# Mutating an antibody Fv against 3-dehydroquinate dehydratase

The target was 3-dehydroquinate dehydratase from Verrucomicrobiota: MQWEFFQSNHEGALIDKIAALADAKFDGLVFNPGAFTHTSVALRDALAGAGLRTVEVHISNIYRREEFRHHSYTAAVSQAVITGLGFEGYHAAVRFLLKA

The starting Fv, with heavy (HC) and light (LC) chains each numbered sequentially, was: VH: QVQLQQSDAELVKPGASVKISCKASGYDFTHEYIHWVKQKPEQGLEWIGYIKGKDGKTKYNEKFKGKATLTADKSSSTAYMQLNSLTSEDSAVYFCKMQFPQYWGQGTTLTVSS VL: DIVMTQSQKFMSTSLGNRVSVTCKASQNVEDDVAWFQQKPGQSPKTLIYSASIRQSGVPDRFTGSGSGTDFTLTINNVQSEDLAEYFCQQLFKAPLTFGGGTKLEIK

Modelled complex:
Amino acid sequence: MQWEFFQSNHEGALIDKIAALADAKFDGLVFNPGAFTHTSVALRDALAGAGLRTVEVHISNIYRREEFRHHSYTAAVSQAVITGLGFEGYHAAVRFLLKA
Amino acid sequence: QVQLQQSDAELVKPGASVKISCKASGYDFTHEYIHWVKQKPEQGLEWIGYIKGKDGKTKYNEKFKGKATLTADKSSSTAYMQLNSLTSEDSAVYFCKMQFPQYWGQGTTLTVSS
Amino acid sequence: DIVMTQSQKFMSTSLGNRVSVTCKASQNVEDDVAWFQQKPGQSPKTLIYSASIRQSGVPDRFTGSGSGTDFTLTINNVQSEDLAEYFCQQLFKAPLTFGGGTKLEIK
């Protein structure tokens, strides 16, 4: 099993990484878009174009927060969304992707 | 480059209304929430409310309900705040701010003078 | 309403030092806190969002930490251009309240 970790607060860097992972034929993606979740059509389009099996993860339960955090552009192109399980959400997402 | 350009300073009489504009450029306004903030020199910052560019959905600080009305024009990427029934307590600098990325407008000074 | 308290209204330091500006929420706001810098006569500038994430273009000497109720903005290697007022804000629950501000002076 090969792992890559990547973190950036730059939208373009995230887009480029998604494309690179697709080119390298990775089996899946566990993705926490942070604040870009609620605003980034560009990340949604990059995920759709990459075709990676994606589980979107949020540490906090975004539905307990203000209404502007309730919508996710990237969720529509993700296999699943996990919210509010803390760091355990990442573990659950990885286990899910490995079983396919 | 993302910019929020606010309308010029206003000098108005008590009882009047004013409409402050906040024009967004350099990003897609329709996917954003625009927040409005009041600053008096010695009273800090107060959140007034927000509006979503796409559908005009708003949320207000209860303190400003009836005082402030937020609107948006997505075709011009401009948010507006109308302040009604002005008094000297409304004299302040008013900022617009994008929710994310969090960029601030330059501010609009409102002076209410009899 | 959630009250954001910055207990230090003024702080004084020297160039090159490390300073910490604190902010306490009256109830749990998770990590939904932002930090702003405001220089005299200017609009605020966003430094930190989500308690610890630097906005693009902000120098890495600015760091944010904390969650729940206790939040800290740390400025390492203080520079002369850091002379400003610093505000926290919670974005967890409306009204989205600000702290009272902390003025940093360079002596």

None of these binders was made or assayed; all structures and binding effects are predictions.

## Trial 1: HC E32->Q/K52->W

HC E32 only grazed target T39, and HC K52 had no steady contact. Relative to the starting design, the pair strengthened the predicted association, and the variant became the parent sequence. Q32 still grazed T39 and W52 found no steady partner, so the contacts left the gain unexplained.

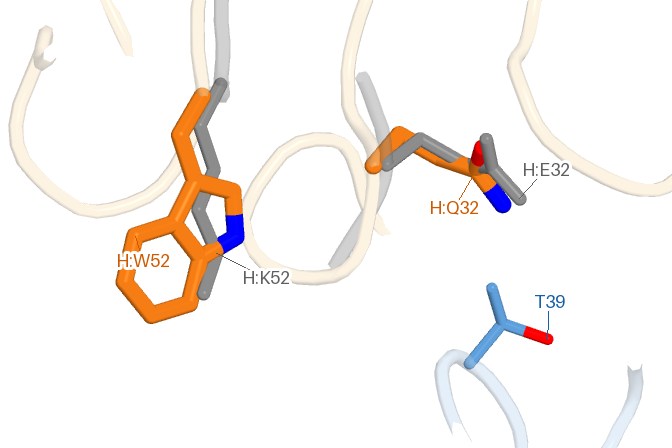
HC E32->Q/K52->W near target T39, with old side chains gray, new ones orange and target residues blue. The close-ups each come from a single predicted structure, whose polar contacts are dashed; the text counts only contacts that most of the models share.

## Trial 2: LC D32->Y/Y49->R/F92->W

LC D32 formed salt bridges with target R65 and R69, while LC Y49 rested on target A35 and LC F92 on R65. The variant's predicted affinity sank far below that of the parent sequence. It could not be placed reliably on the target; removing a carboxylate from between two arginines was one plausible cause.

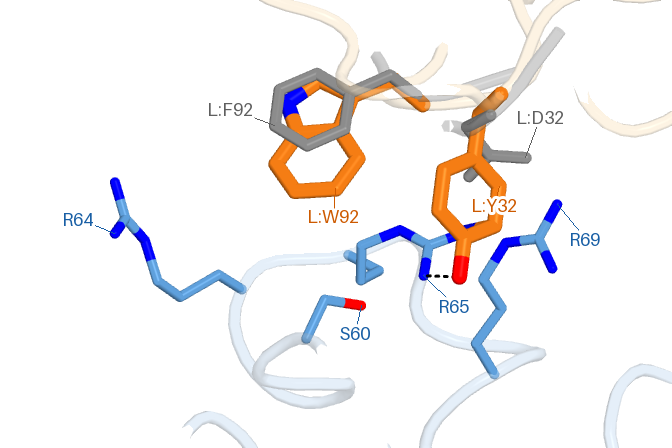
LC D32->Y/F92->W with target S60, R64, R65 and R69.

## Trial 3: HC Y33->F/K57->T and LC L96->V

HC Y33 and LC L96 both lay against target F68, with L96 also touching E66, and HC K57 paired with target E67. These mutations were predicted to weaken binding severely. F33 kept its contact, but the shorter T57 and V96 lost theirs, and HC H35 left F68. Losing both a salt bridge and packing probably outweighed a new backbone hydrogen bond from LC F92 to E66.

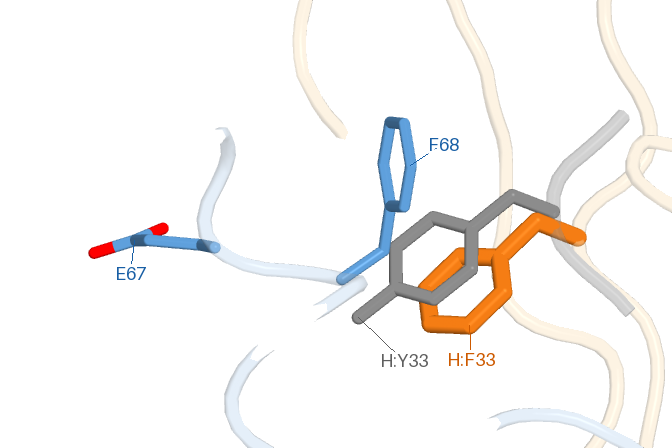
HC Y33->F with target E67 and F68.

## Trial 4: HC H31->V and LC E30->W

HC H31 sat against target V41 and Y73, and LC E30 made salt bridges with target R64 and R65. In the model, the pair left the binder about as sticky as before, and it was not carried forward. V31 touched T39 and Y73, while W30 lay against R64. New packing may have offset the lost charge pairs.

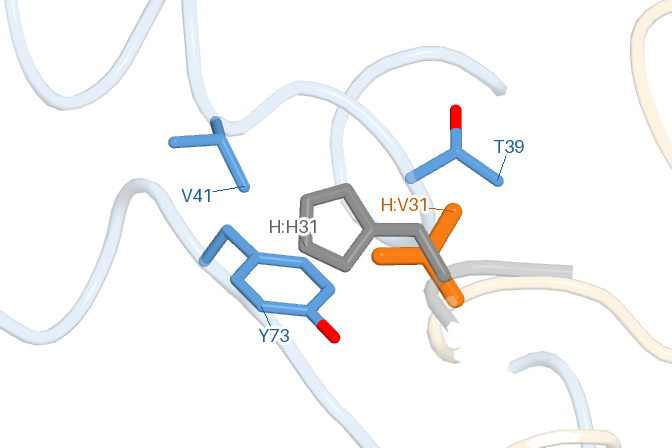
HC H31->V with target T39, V41 and Y73.

## Trial 5: HC Y27->L and LC E30->G/L96->P

HC Y27 brushed target T39, LC E30 paired with target R64 and R65, and LC L96 contacted target E66 and F68. The model expected binding to fall steeply, and no dependable pose emerged. Since E30 had just been replaced without net cost, its charge alone seemed an unlikely explanation; glycine and proline may have disturbed their loops.

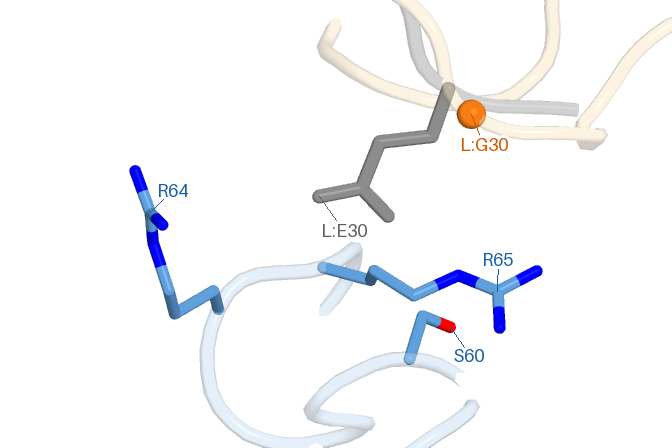
LC E30->G with target S60, R64 and R65.

## Trial 6: LC S56->Q/L91->D

LC S56 hydrogen-bonded to target H10, and LC L91, in CDR-L3, leaned on target F68. Versus the parent sequence, the variant was predicted to bind better, and it took over that role. Q56 packed against H10. D91 kept the F68 contact and added a salt bridge and a backbone hydrogen bond to target R69, although LC D31 lost its bridge to R65. An acid beside R69 was the likeliest benefit, but neither mutation was tried alone.

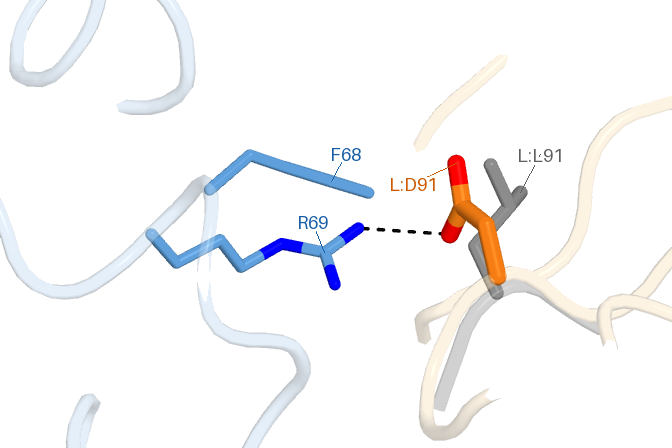
LC L91->D with target F68 and R69.

## Trial 7: HC F100->T and LC F92->N

HC F100, in CDR-H3, covered target A35 and F36. LC F92 lay along target R65 and shared a backbone hydrogen bond with E66. The pair greatly weakened the predicted association. T100 touched only T39, and N92 kept only the backbone bond, suggesting that the smaller polar side chains could not replace the packing of the rings.

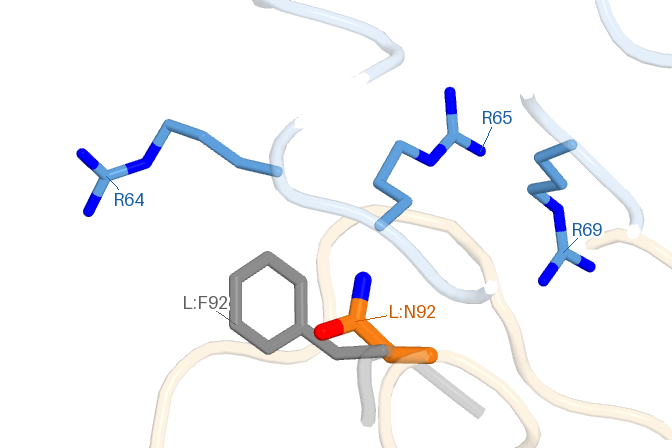
LC F92->N with target R64, R65 and R69.

## Trial 8: HC Y27->W/Q32->E

HC Y27 now hydrogen-bonded to both the side chain and backbone of target T39, which HC Q32 grazed. The variant's computed affinity dropped below that of the parent sequence. W27 scarcely reached T39, E32 had no steady contact, and HC F100 shifted from target A35 and F36 to H38 and T39. Losing the tyrosine hydroxyl may have loosened this edge, though the return to E32 could also have contributed.

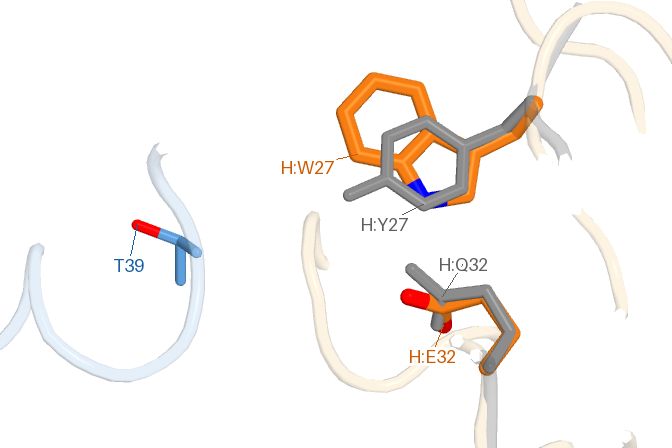
HC Y27->W/Q32->E near target T39, with the old binder superposed on the new pose.

## Trial 9: HC H31->M and LC E30->W/F92->E

HC H31 contacted target V41 and Y73, while LC E30 and F92 both engaged target R65. The prediction was for much weaker binding. M31 kept only Y73, W30 had no steady partner, and E92 merely skimmed R65, E66 and R69. With W30 tolerated earlier, suspicion fell on the lost F92 ring: a nearby arginine apparently did not guarantee that an acid would pair with it.

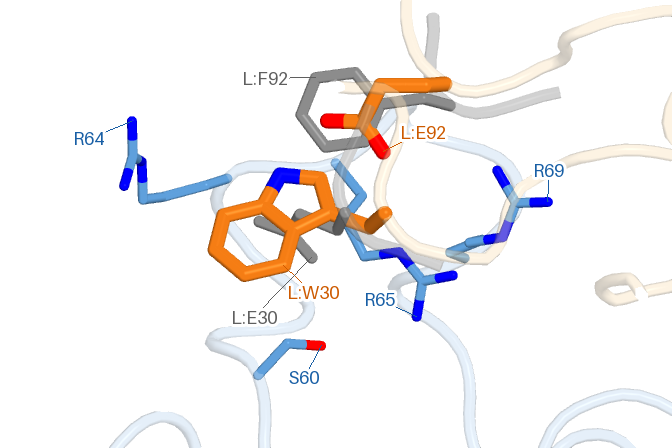
LC E30->W/F92->E with target S60, R64, R65 and R69.

## Trial 10: HC Y27->F and LC D32->E/I53->T

HC Y27 hydrogen-bonded to target T39, LC D32 bridged target R65 and R69, and LC I53 touched target N9. These mutations made the modelled binder less sticky. E32 kept both salt bridges and T53 kept N9, but F27 lost T39, again pointing to the hydroxyl. HC Y50 and K59 also lost contacts with target E66 and E67, respectively.

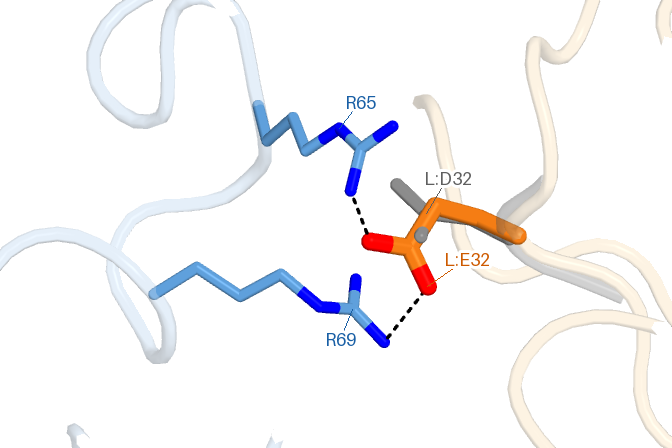
LC D32->E with target R65 and R69.

## Trial 11: HC H31->Y and LC E30->D

HC H31 lay against target V41 and Y73, and LC E30 both packed and paired with target R65. Binding was expected to fall. Y31 retained only V41, and the shorter D30 paired with R64 instead. Losing either Y73 or R65 could have been responsible.

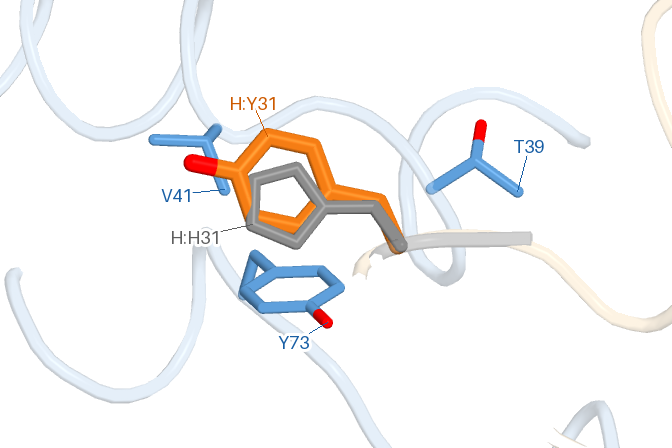
HC H31->Y with target T39, V41 and Y73.

## Trial 12: HC F100->Y and LC D32->I/A94->Q

HC F100 rested on target A35 and F36, LC D32 bridged target R65 and R69, and the LC A94 backbone bonded to target E66. The variant was predicted to bind far worse than the parent sequence and had no trustworthy pose. As in trial 2, the acid at LC 32 was gone, though added bulk at the other two sites might also have interfered.

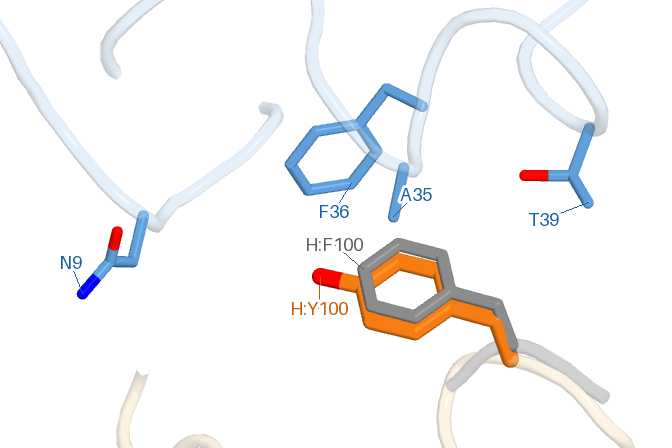
HC F100->Y, superposed on the earlier pose, with target N9, A35, F36 and T39.

## Trial 13: HC K59->G/F100->S

HC K59 formed salt bridges with target E66 and E67, and HC F100 covered target A35 and F36. The pair sharply weakened the predicted association, leaving the pose uncertain. Truncating both side chains presumably removed an electrostatic anchor and a hydrophobic one together.

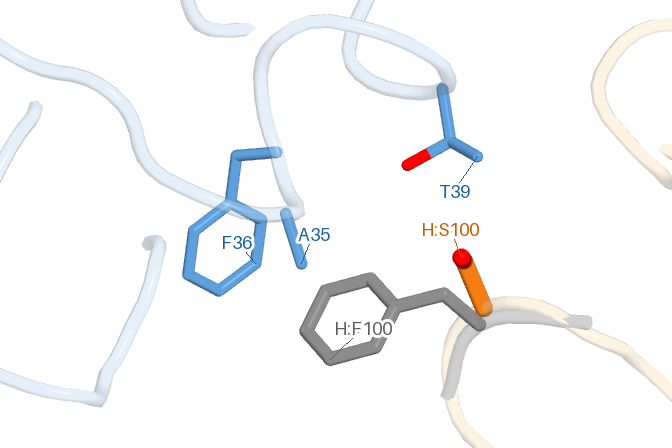
HC F100->S, superposed on the earlier pose, with target A35, F36 and T39.

## Trial 14: HC H31->S/Y33->W/F100->H

HC H31 touched target V41 and Y73, HC Y33 met target F68, and HC F100 met target A35 and F36. Predicted affinity rose, and this variant became the parent sequence. S31 packed on T39 and Y73 and hydrogen-bonded to the T39 backbone. W33 kept F68, while its indole could now bond to the backbone of target H38. H100 kept A35 and F36 and added a backbone hydrogen bond with T39, and HC Y27 gained target E11. Adding hydrogen bonds while preserving ring packing probably helped, although no single mutation could be credited.

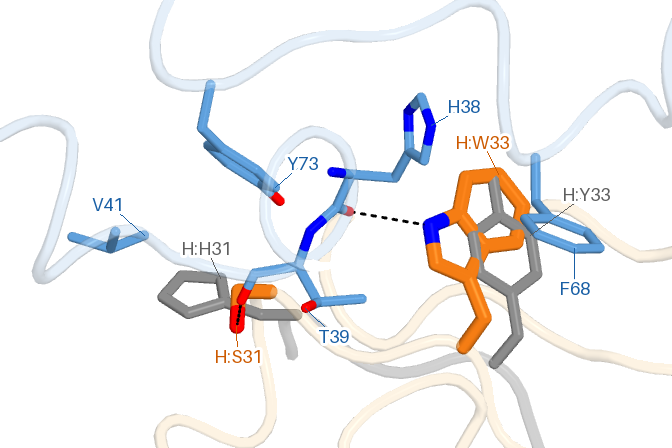
HC H31->S/Y33->W with target H38, T39, V41, F68 and Y73.

## Trial 15: HC Y50->V and LC Y49->L

HC Y50 packed against target E66 and F68 and hydrogen-bonded to E66; the framework residue LC Y49 touched target A35. The model called binding greatly weakened and offered no reliable pose. Valine lacks the reach and hydroxyl of Y50, a plausible cause that could not be separated from the LC mutation.

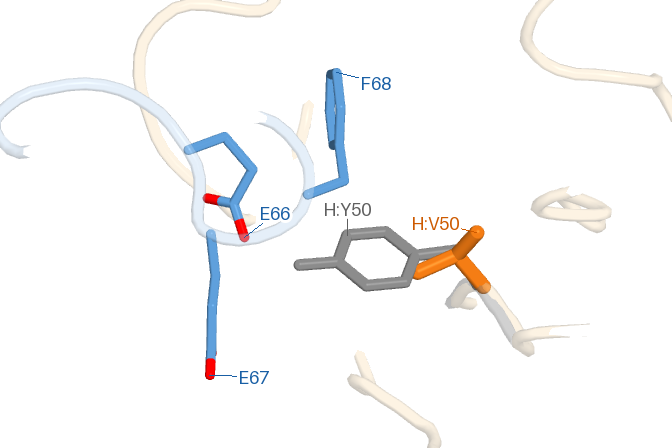
HC Y50->V, superposed on the earlier pose, with target E66, E67 and F68.

## Trial 16: HC Q99->D and LC R54->H

HC Q99 lay against target F68, and the LC R54 backbone bonded to target N9. The pair rendered the binder less sticky in the prediction. Both contacts survived, and D99 gained a salt bridge to target R69, but LC D32 lost its own. With LC D91 also there, a third acid may simply have competed for one arginine.

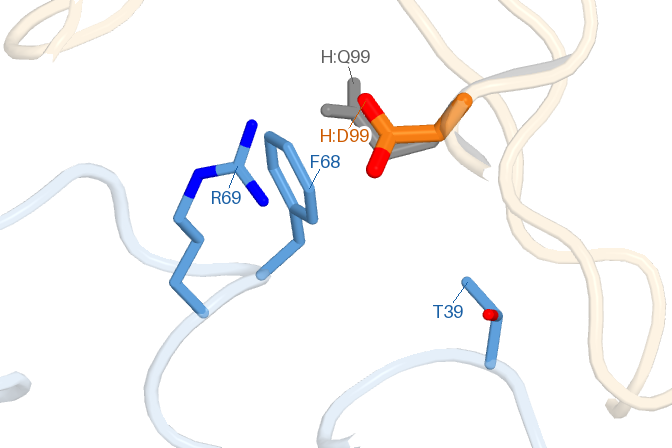
HC Q99->D with target T39, F68 and R69.

## Trial 17: HC Q32->H and LC E30->Q/D91->Y

HC Q32 packed on target T39, LC E30 paired with target R65, and LC D91 paired with target R69. Binding was expected to fall a long way, and the complex could not be modelled with confidence. Neutralizing two acids facing the arginines, while forcing a large ring into LC 91, was a likely reason.

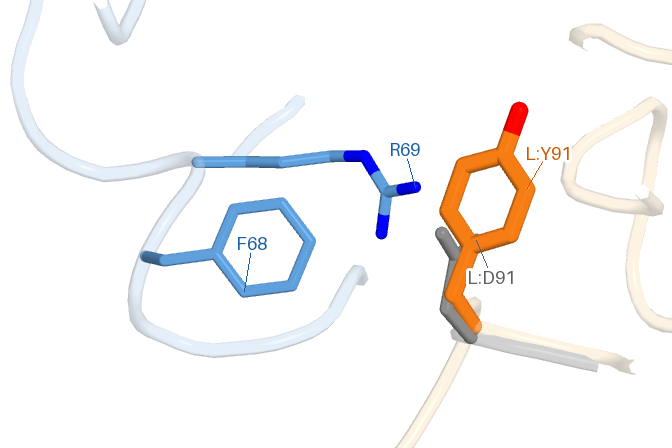
LC D91->Y, superposed on the earlier pose, with target F68 and R69.

## The final design and what this target wants

The best design came from trial 14 and carried HC H31->S/E32->Q/Y33->W/K52->W/F100->H and LC S56->Q/L91->D: VH: QVQLQQSDAELVKPGASVKISCKASGYDFTSQWIHWVKQKPEQGLEWIGYIWGKDGKTKYNEKFKGKATLTADKSSSTAYMQLNSLTSEDSAVYFCKMQHPQYWGQGTTLTVSS VL: DIVMTQSQKFMSTSLGNRVSVTCKASQNVEDDVAWFQQKPGQSPKTLIYSASIRQQGVPDRFTGSGSGTDFTLTINNVQSEDLAEYFCQQDFKAPLTFGGGTKLEIK

It was predicted to bind far better than the start, with a confidently modelled interface in which HC W52 now touched target H71 and hydrogen-bonded to Y73.

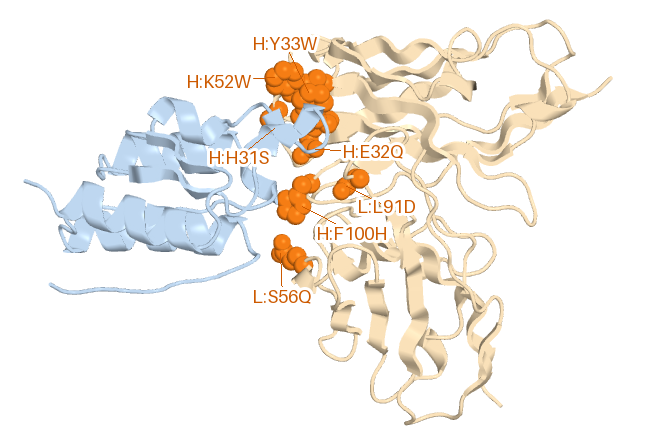
The final complex, with the target pale blue, the binder pale orange and side chains differing from the start as orange spheres.

The predictions favored matching the charges along target residues 65 to 69: acids at LC 32 and 91 for R65 and R69, and lysines at HC 57 and 59 for E66 and E67. LC E30 contributed but was replaceable in one context. They also favored rings at HC 33 and 50 around target F68, and phenylalanine at LC 92 along R65. Near target A35 to T39, the preferred arrangement combined packing with hydrogen bonds, using HC Y27, S31, W33 and H100.

The predictions argued against small side chains at HC 100 or LC 96, losing the HC Y27 hydroxyl, stripping the central salt bridges, and crowding another acid onto R69. Because every trial combined mutations, these preferences for individual positions remained inferences.